Target, a Toprim domain-containing protein from a Thermoprotei archaeon: MPSKRELQISLSELLKDMELDSIVVLVEGAHDCIFLRRAGFNGVVIEVSRKPIIDLAYRLMEKYRNHTIVILTDFDEQGEKKAKRLSGILSELGLKINHRYRKEVRKIARELGVKTIEGLARLYSRL

Starting minibinder: MEEDEEEVEELVEELMDRFEKLLEKLLDHGESEKTLIRAGELFLIMVERRLERRMKDPEERRELMKEVAKRVLEAVEEAAEKYRRRKEQ

Predicted starting complex, target first:
Amino acid sequence: MPSKRELQISLSELLKDMELDSIVVLVEGAHDCIFLRRAGFNGVVIEVSRKPIIDLAYRLMEKYRNHTIVILTDFDEQGEKKAKRLSGILSELGLKINHRYRKEVRKIARELGVKTIEGLARLYSRL
Amino acid sequence: MEEDEEEVEELVEELMDRFEKLLEKLLDHGESEKTLIRAGELFLIMVERRLERRMKDPEERRELMKEVAKRVLEAVEEAAEKYRRRKEQ
């Protein structure tokens, strides 16, 4: 069983790899963005706003067409459905979706016993 | 040139096929009728930009865009009708 410190190192390395791979990360809200910044991710993070998903998709096509999209919505039932919805719509518009990073972050969340992106903050707290 | 014309026609058909699949996904996800209409509007802007790179004659491009817009409108109207039928059940 990985220790909390081992999970923290794994997540930090994943975030660094994402940054080097020209990744745009989609998150549900501002708290997720704040968490990613505190965890050391300095790449592009975009909140999935309450605006229609199609406006977000076309913005990504215009501004980030050379980037790869990673979807980091929460890992509960609703977050997984949202990720599937986003992935389906974005891929139909020709955007490149990377599913590996979400799978790896989900593994870390599962090991930690959390189902939210914000819950991963436990890895960076002293308790 | 015939090769360039065939390439444009293939592009349009590819884009229309993708658009129809997009509408199906929007319906499957329960997206609103307003979202279907907006998808059509944004799709036309994207197609026009793609055609500007492939077709230098503005009149030919305008005529093709009229044809594409008619097809997009028909697809959106059909999707919107499906949406309304699902809501009535």

All structures and binding effects were computed, and none was measured experimentally.

## Round 1

The starting binder received R18K, K21R, H29D and K34E. Arg18 had grazed the target around Glu92, Lys21 had rested on that glutamate and His29 on target Arg85, while Lys34 had no lasting contact.

Predicted binding improved, and this variant became the reference. The pose shifted, with salt bridges joining binder Lys18, Arg21 and Lys25 to target Glu92, and binder Asp29 to target Arg85. Better charge pairing probably helped, although no mutation was tested alone.

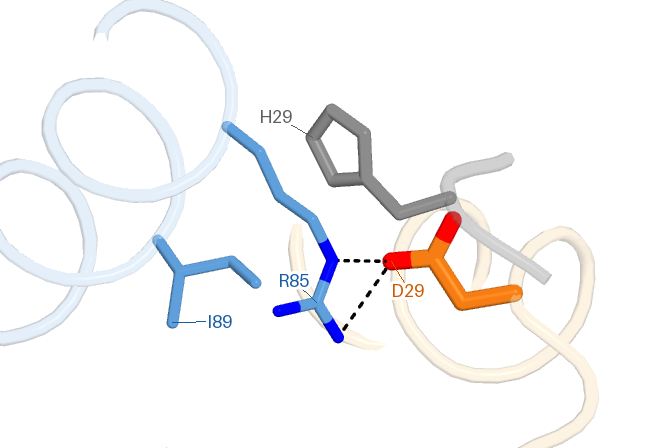
H29D near target Arg85 and Ile89, with the old side chain gray, the new one orange and target residues blue. Only one of the repeated predictions is pictured each time, with dashes for its possible hydrogen bonds; the discussion ignores those that don't recur across predictions.

## Round 2

L26E, R38Y and A39L came next. Binder Arg38 had lain against target Ile54 and Tyr58 and paired with Asp55. Leu26 had brushed target Ile89, and Ala39 target Ile54 and Leu93.

The modelled interaction became much weaker, with no reliable pose. Losing the salt bridge or crowding the hydrophobic surface could have been responsible.

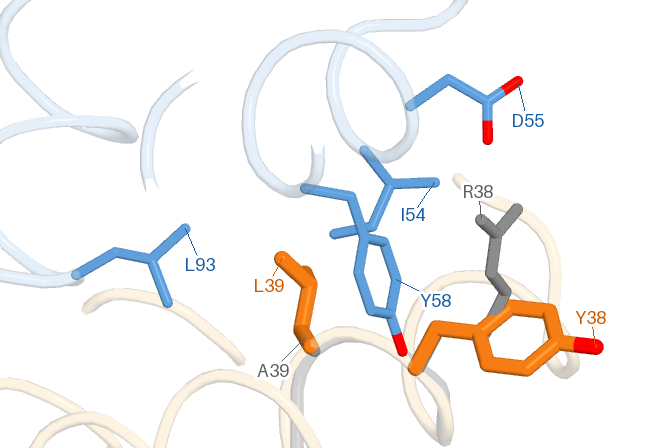
R38Y and A39L overlaid on the reference pose, near target Ile54, Asp55, Tyr58 and Leu93.

## Round 3

R38L replaced the same arginine, alongside K18M and F43Y. Binder Lys18 had paired with target Glu92, and Phe43 had skimmed target Glu92 and Leu93.

The combination was predicted to be very damaging and could not be placed with confidence. Neutral side chains at positions 18 and 38 cannot form salt bridges, a plausible cause.

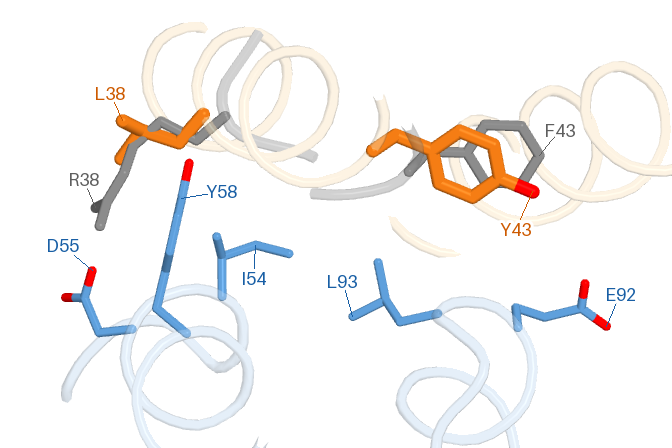
R38L and F43Y with target Ile54, Asp55, Tyr58, Glu92 and Leu93.

## Round 4

K18Y and R21A changed binder residues that had both formed salt bridges with target Glu92.

Predicted binding was far weaker, and the pose was uncertain. This suggested that positive charge near Glu92 mattered, though the tyrosine's bulk may also have interfered.

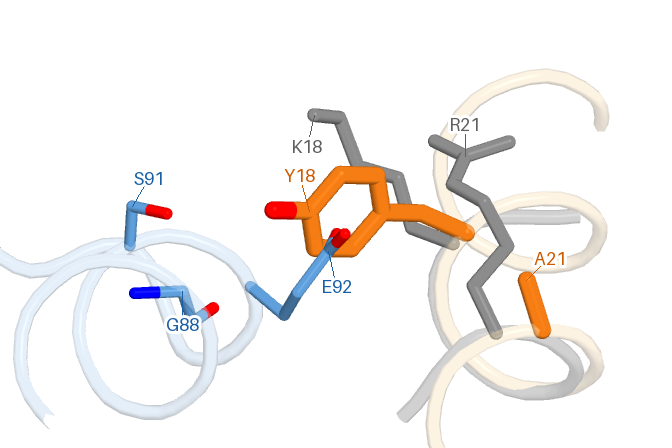
K18Y and R21A superimposed on the reference pose, beside target Gly88, Ser91 and Glu92.

## Round 5

This round combined L22H, E31L, I45L and M46Y. Binder Leu22 had sat against target Ile89, Glu92 and Leu93, and Glu31 had paired with target Arg85. Binder Ile45 and Met46 had touched target Met61 and Leu93, respectively.

The variant was predicted to bind much more weakly, and no dependable pose emerged. A polar histidine in a largely hydrophobic site and the loss of Glu31's charge were both possible causes.

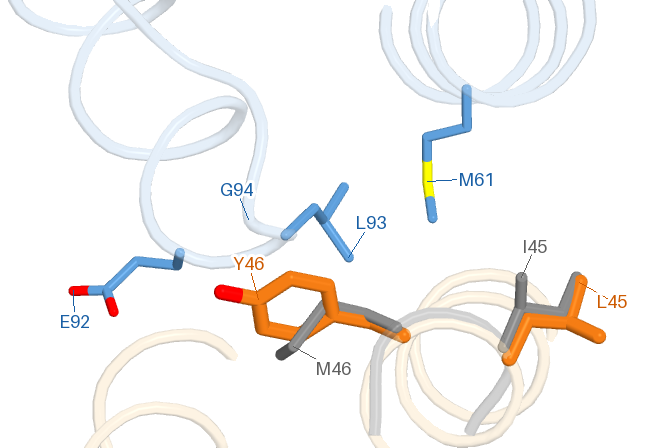
M46Y and I45L overlaid on the reference pose, near target Met61, Glu92 and Leu93.

## Round 6

Among K25L, R53E and K82E, only the first changed a residue in steady contact: Lys25 had paired with target Glu92.

The set was predicted to be advantageous and was carried forward. Leu25 settled against target Gly88 and Ile89, and binder Leu26 also closed onto Ile89. Leucine probably suited this nonpolar stretch of helix, although the other mutations may have contributed.

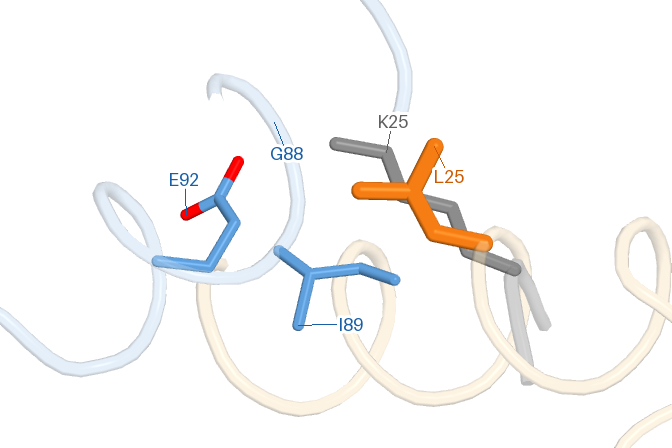
K25L beside target Gly88, Ile89 and Glu92.

## Round 7

L22F, D29H and E31K were made together. Binder Leu22 had nestled among target Ile89, Glu92 and Leu93, while Asp29 and Glu31 had paired with target Arg85.

Predicted binding was sharply reduced, leaving no trustworthy pose. Removing the acidic partners of Arg85 and adding a positive charge nearby probably hurt, and phenylalanine may have been too large.

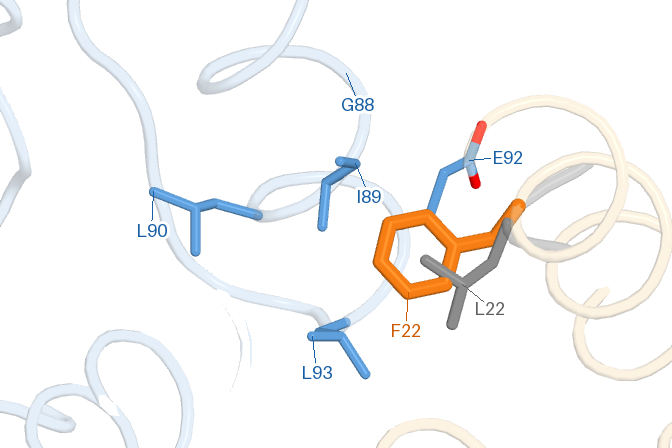
L22F placed on the reference pose, among target Ile89, Glu92 and Leu93.

## Round 8

The mutations were F19S and R49N. Binder Phe19 had made no steady contact. Arg49 had hydrogen-bonded to the backbone of target Met61 while lying against the similarly charged target Arg65.

The variant was predicted to bind more tightly and became the reference. Asn49 only grazed Arg65, and binder Lys18 gained a hydrogen bond to the backbone of target Ser91. These contacts did not reveal which mutation helped.

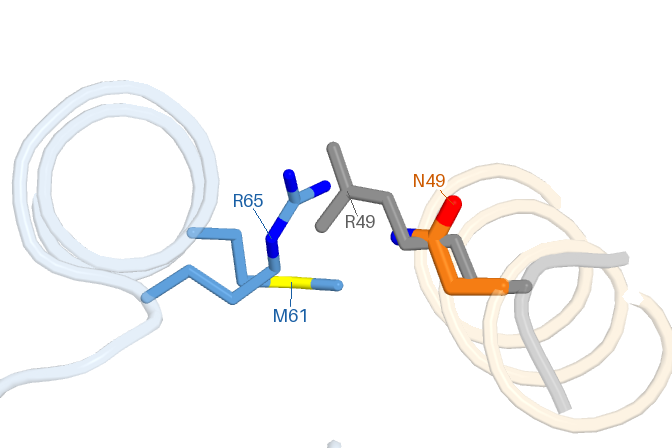
R49N with target Met61 and Arg65.

## Round 9

E41Q and K70E altered binder Glu41, which had lightly touched target Tyr58, and Lys70, which had no regular partner on the target.

Predicted binding was weaker. Neither new residue held a target contact, and so small a change at the interface left the result unexplained.

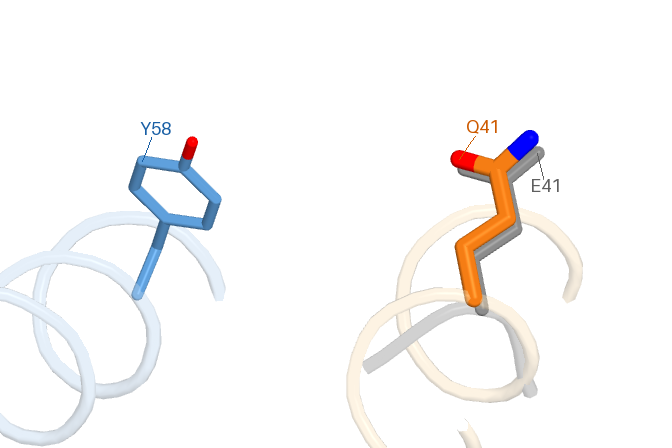
E41Q near target Tyr58.

## Round 10

L25V, L42M and M46I exchanged hydrophobic residues. Binder Leu25 had covered target Gly88 and Ile89, and Met46 had met target Leu93. Binder Leu42 had spanned target Ile54, Ala57, Tyr58, Met61 and Leu93.

The modelled interaction weakened greatly, and its geometry was uncertain. Side-chain shape seemed to matter, and the β-branched valine and isoleucine may also have suited the helices less well.

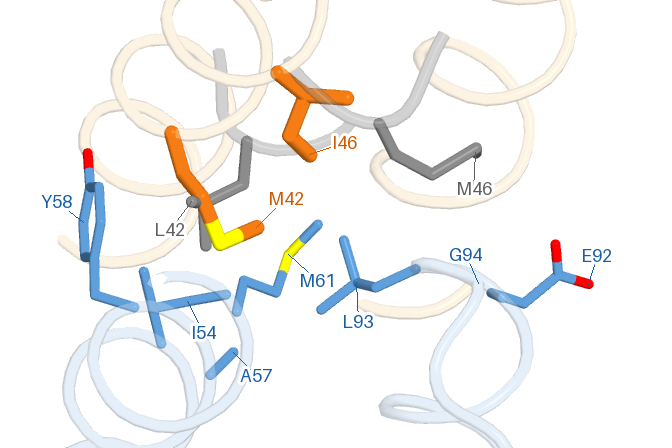
L42M and M46I with target Ile54, Ala57, Tyr58, Met61 and Leu93.

## Round 11

D29F and F43L replaced binder Asp29, a salt-bridge partner of target Arg85, and Phe43, which had leaned on target Leu93.

Predicted binding was reduced. Phe29 lay against target Arg85 and Ile89, Leu43 scarcely reached Leu93, and binder Lys18 lost its hydrogen bond to target Ser91. The added packing apparently did not offset the lost salt bridge and looser contacts.

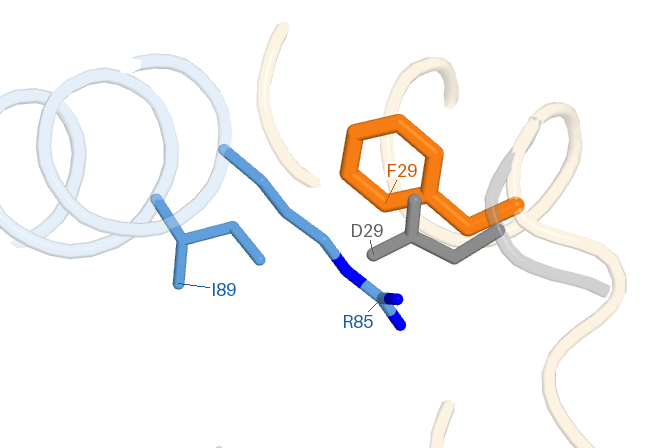
D29F beside target Arg85 and Ile89.

## Round 12

L22Y was paired with N49Y. Binder Leu22 had contacted target Ile89, Glu92 and Leu93, whereas Asn49 had just reached target Arg65.

The pair was predicted to be severely damaging and gave no reliable pose. Every replacement of Leu22 had accompanied a large predicted loss, hinting that rings fitted poorly there, though none was tested alone.

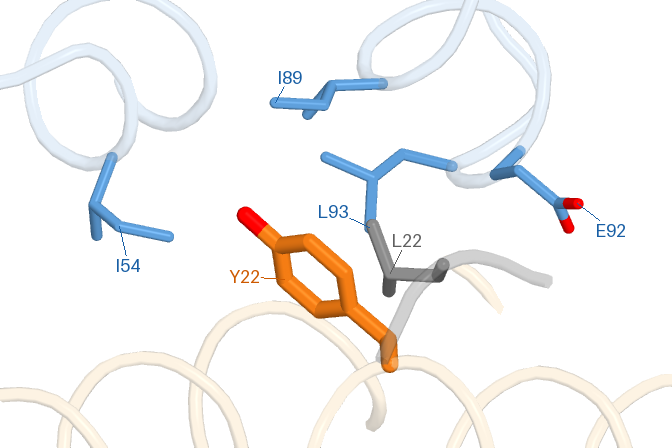
L22Y among target Ile54, Ile89, Glu92 and Leu93.

## Round 13

E41Q and K70E returned with E20P and E88A. Of the binder residues replaced, only Glu41 had a contact, a faint one with target Tyr58.

Predicted binding was far weaker, and the binder's placement was uncertain. The drop exceeded that of round 9, plausibly because proline disrupted the first helix, which carried much of the interface.

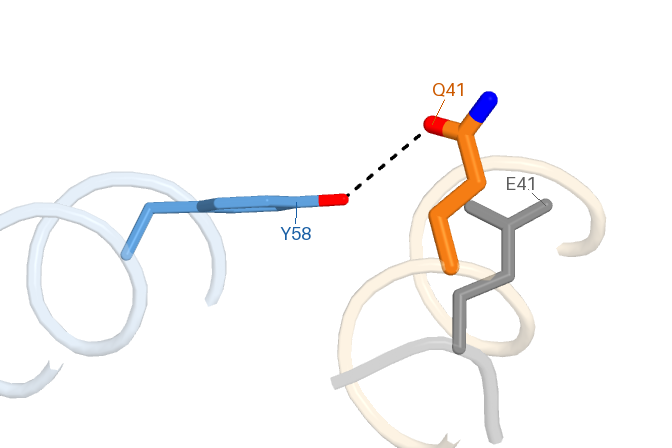
E41Q beside target Tyr58.

## Round 14

This variant carried L25R, D29E, R50A and P58E. Binder Leu25 had rested on target Gly88 and Ile89, and Asp29 had paired with target Arg85. The other two had no steady contacts.

It was predicted to bind much more weakly. Arg25 and Glu29 kept those partners, but binder Lys18 lost its bonds to target Ser91 and Glu92, and binder Leu22 drew away from Glu92. The longer side chains may have disturbed the fit along the helix.

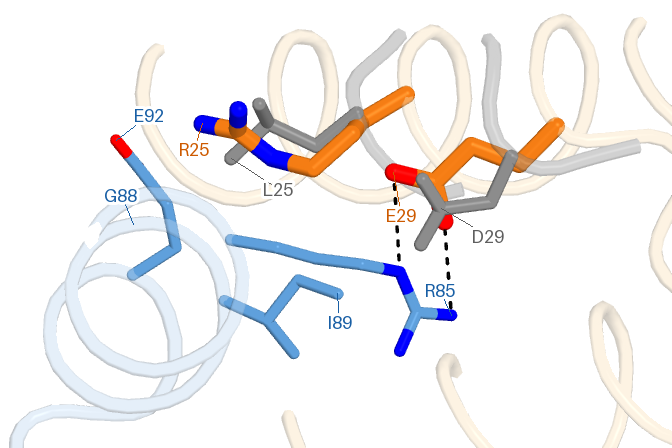
L25R and D29E with target Arg85, Gly88, Ile89 and Glu92.

## Round 15

N49R and L73K changed binder Asn49, in marginal contact with target Arg65, and Leu73, which had no lasting contact.

The modelled interaction grew stronger, making this the reference. Arg49 regained its hydrogen bond to the backbone of target Met61, which may have outweighed repulsion from Arg65. If so, round 8's gain came from F19S, but L73K could also have helped here.

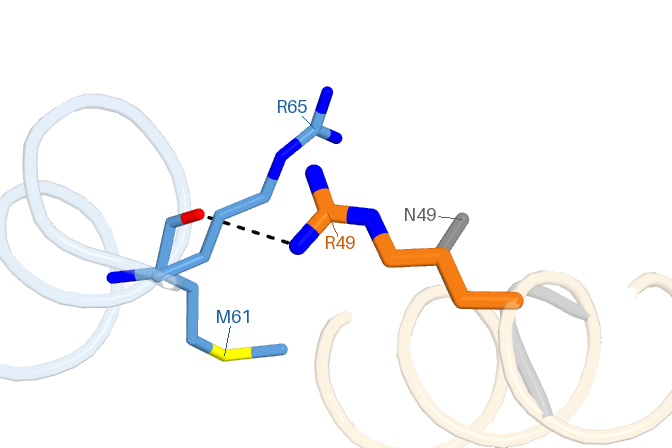
N49R near target Met61 and Arg65.

## Round 16

F43V and R49N replaced binder Phe43, which had pressed on target Leu93, and Arg49, which had bonded to the backbone of target Met61.

Predicted binding was weaker. Val43 hardly reached Leu93, Asn49 hydrogen-bonded to target Arg65, and binder Lys18 lost its bond to target Ser91. Despite some contacts gained elsewhere, a smaller residue at position 43 may have been costly, as in round 11, though R49N could have shared the blame.

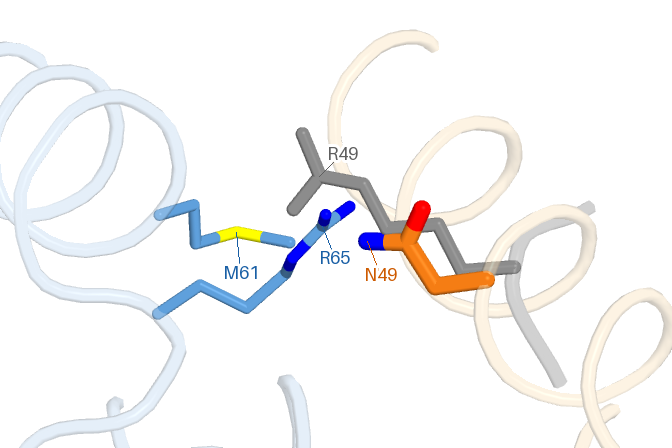
R49N beside target Met61 and Arg65.

## The resulting design

The best design came from round 15, combined the mutations of rounds 1, 6, 8 and 15, and was predicted to bind far more tightly than the start: MEEDEEEVEELVEELMDKSERLLELLLDDGESEETLIRAGELFLIMVERRLEERMKDPEERRELMKEVAKRVKEAVEEAAEEYRRRKEQ

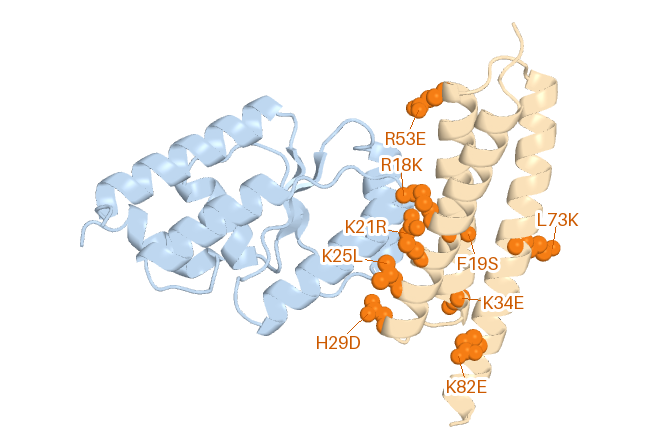
The whole final complex, with the target pale blue, the binder pale orange and side chains that differ from the start as orange spheres.

## What the predictions favored

The predictions favored a hydrophobic center edged with complementary charges, although grouped mutations left individual roles inferred. Binder Leu22, Leu25 and Leu26 covered the area around target Ile89, while binder Phe43 and Met46 met target Leu93. Binder Leu42 lay across target Ile54, Ala57, Tyr58 and Met61, with binder Ile45 also on Met61.

At the edges, the preferred binder offered positive Lys18 and Arg21 to target Glu92, acidic Asp29 and Glu31 to target Arg85, and Arg38 to target Asp55. Evidence for binder Arg49, which reached the backbone of target Met61, was less clear.

The predictions argued against removing those charge pairs, placing rings at binder position 22, shrinking Phe43, treating the central hydrophobic residues as interchangeable, or putting proline in the first helix.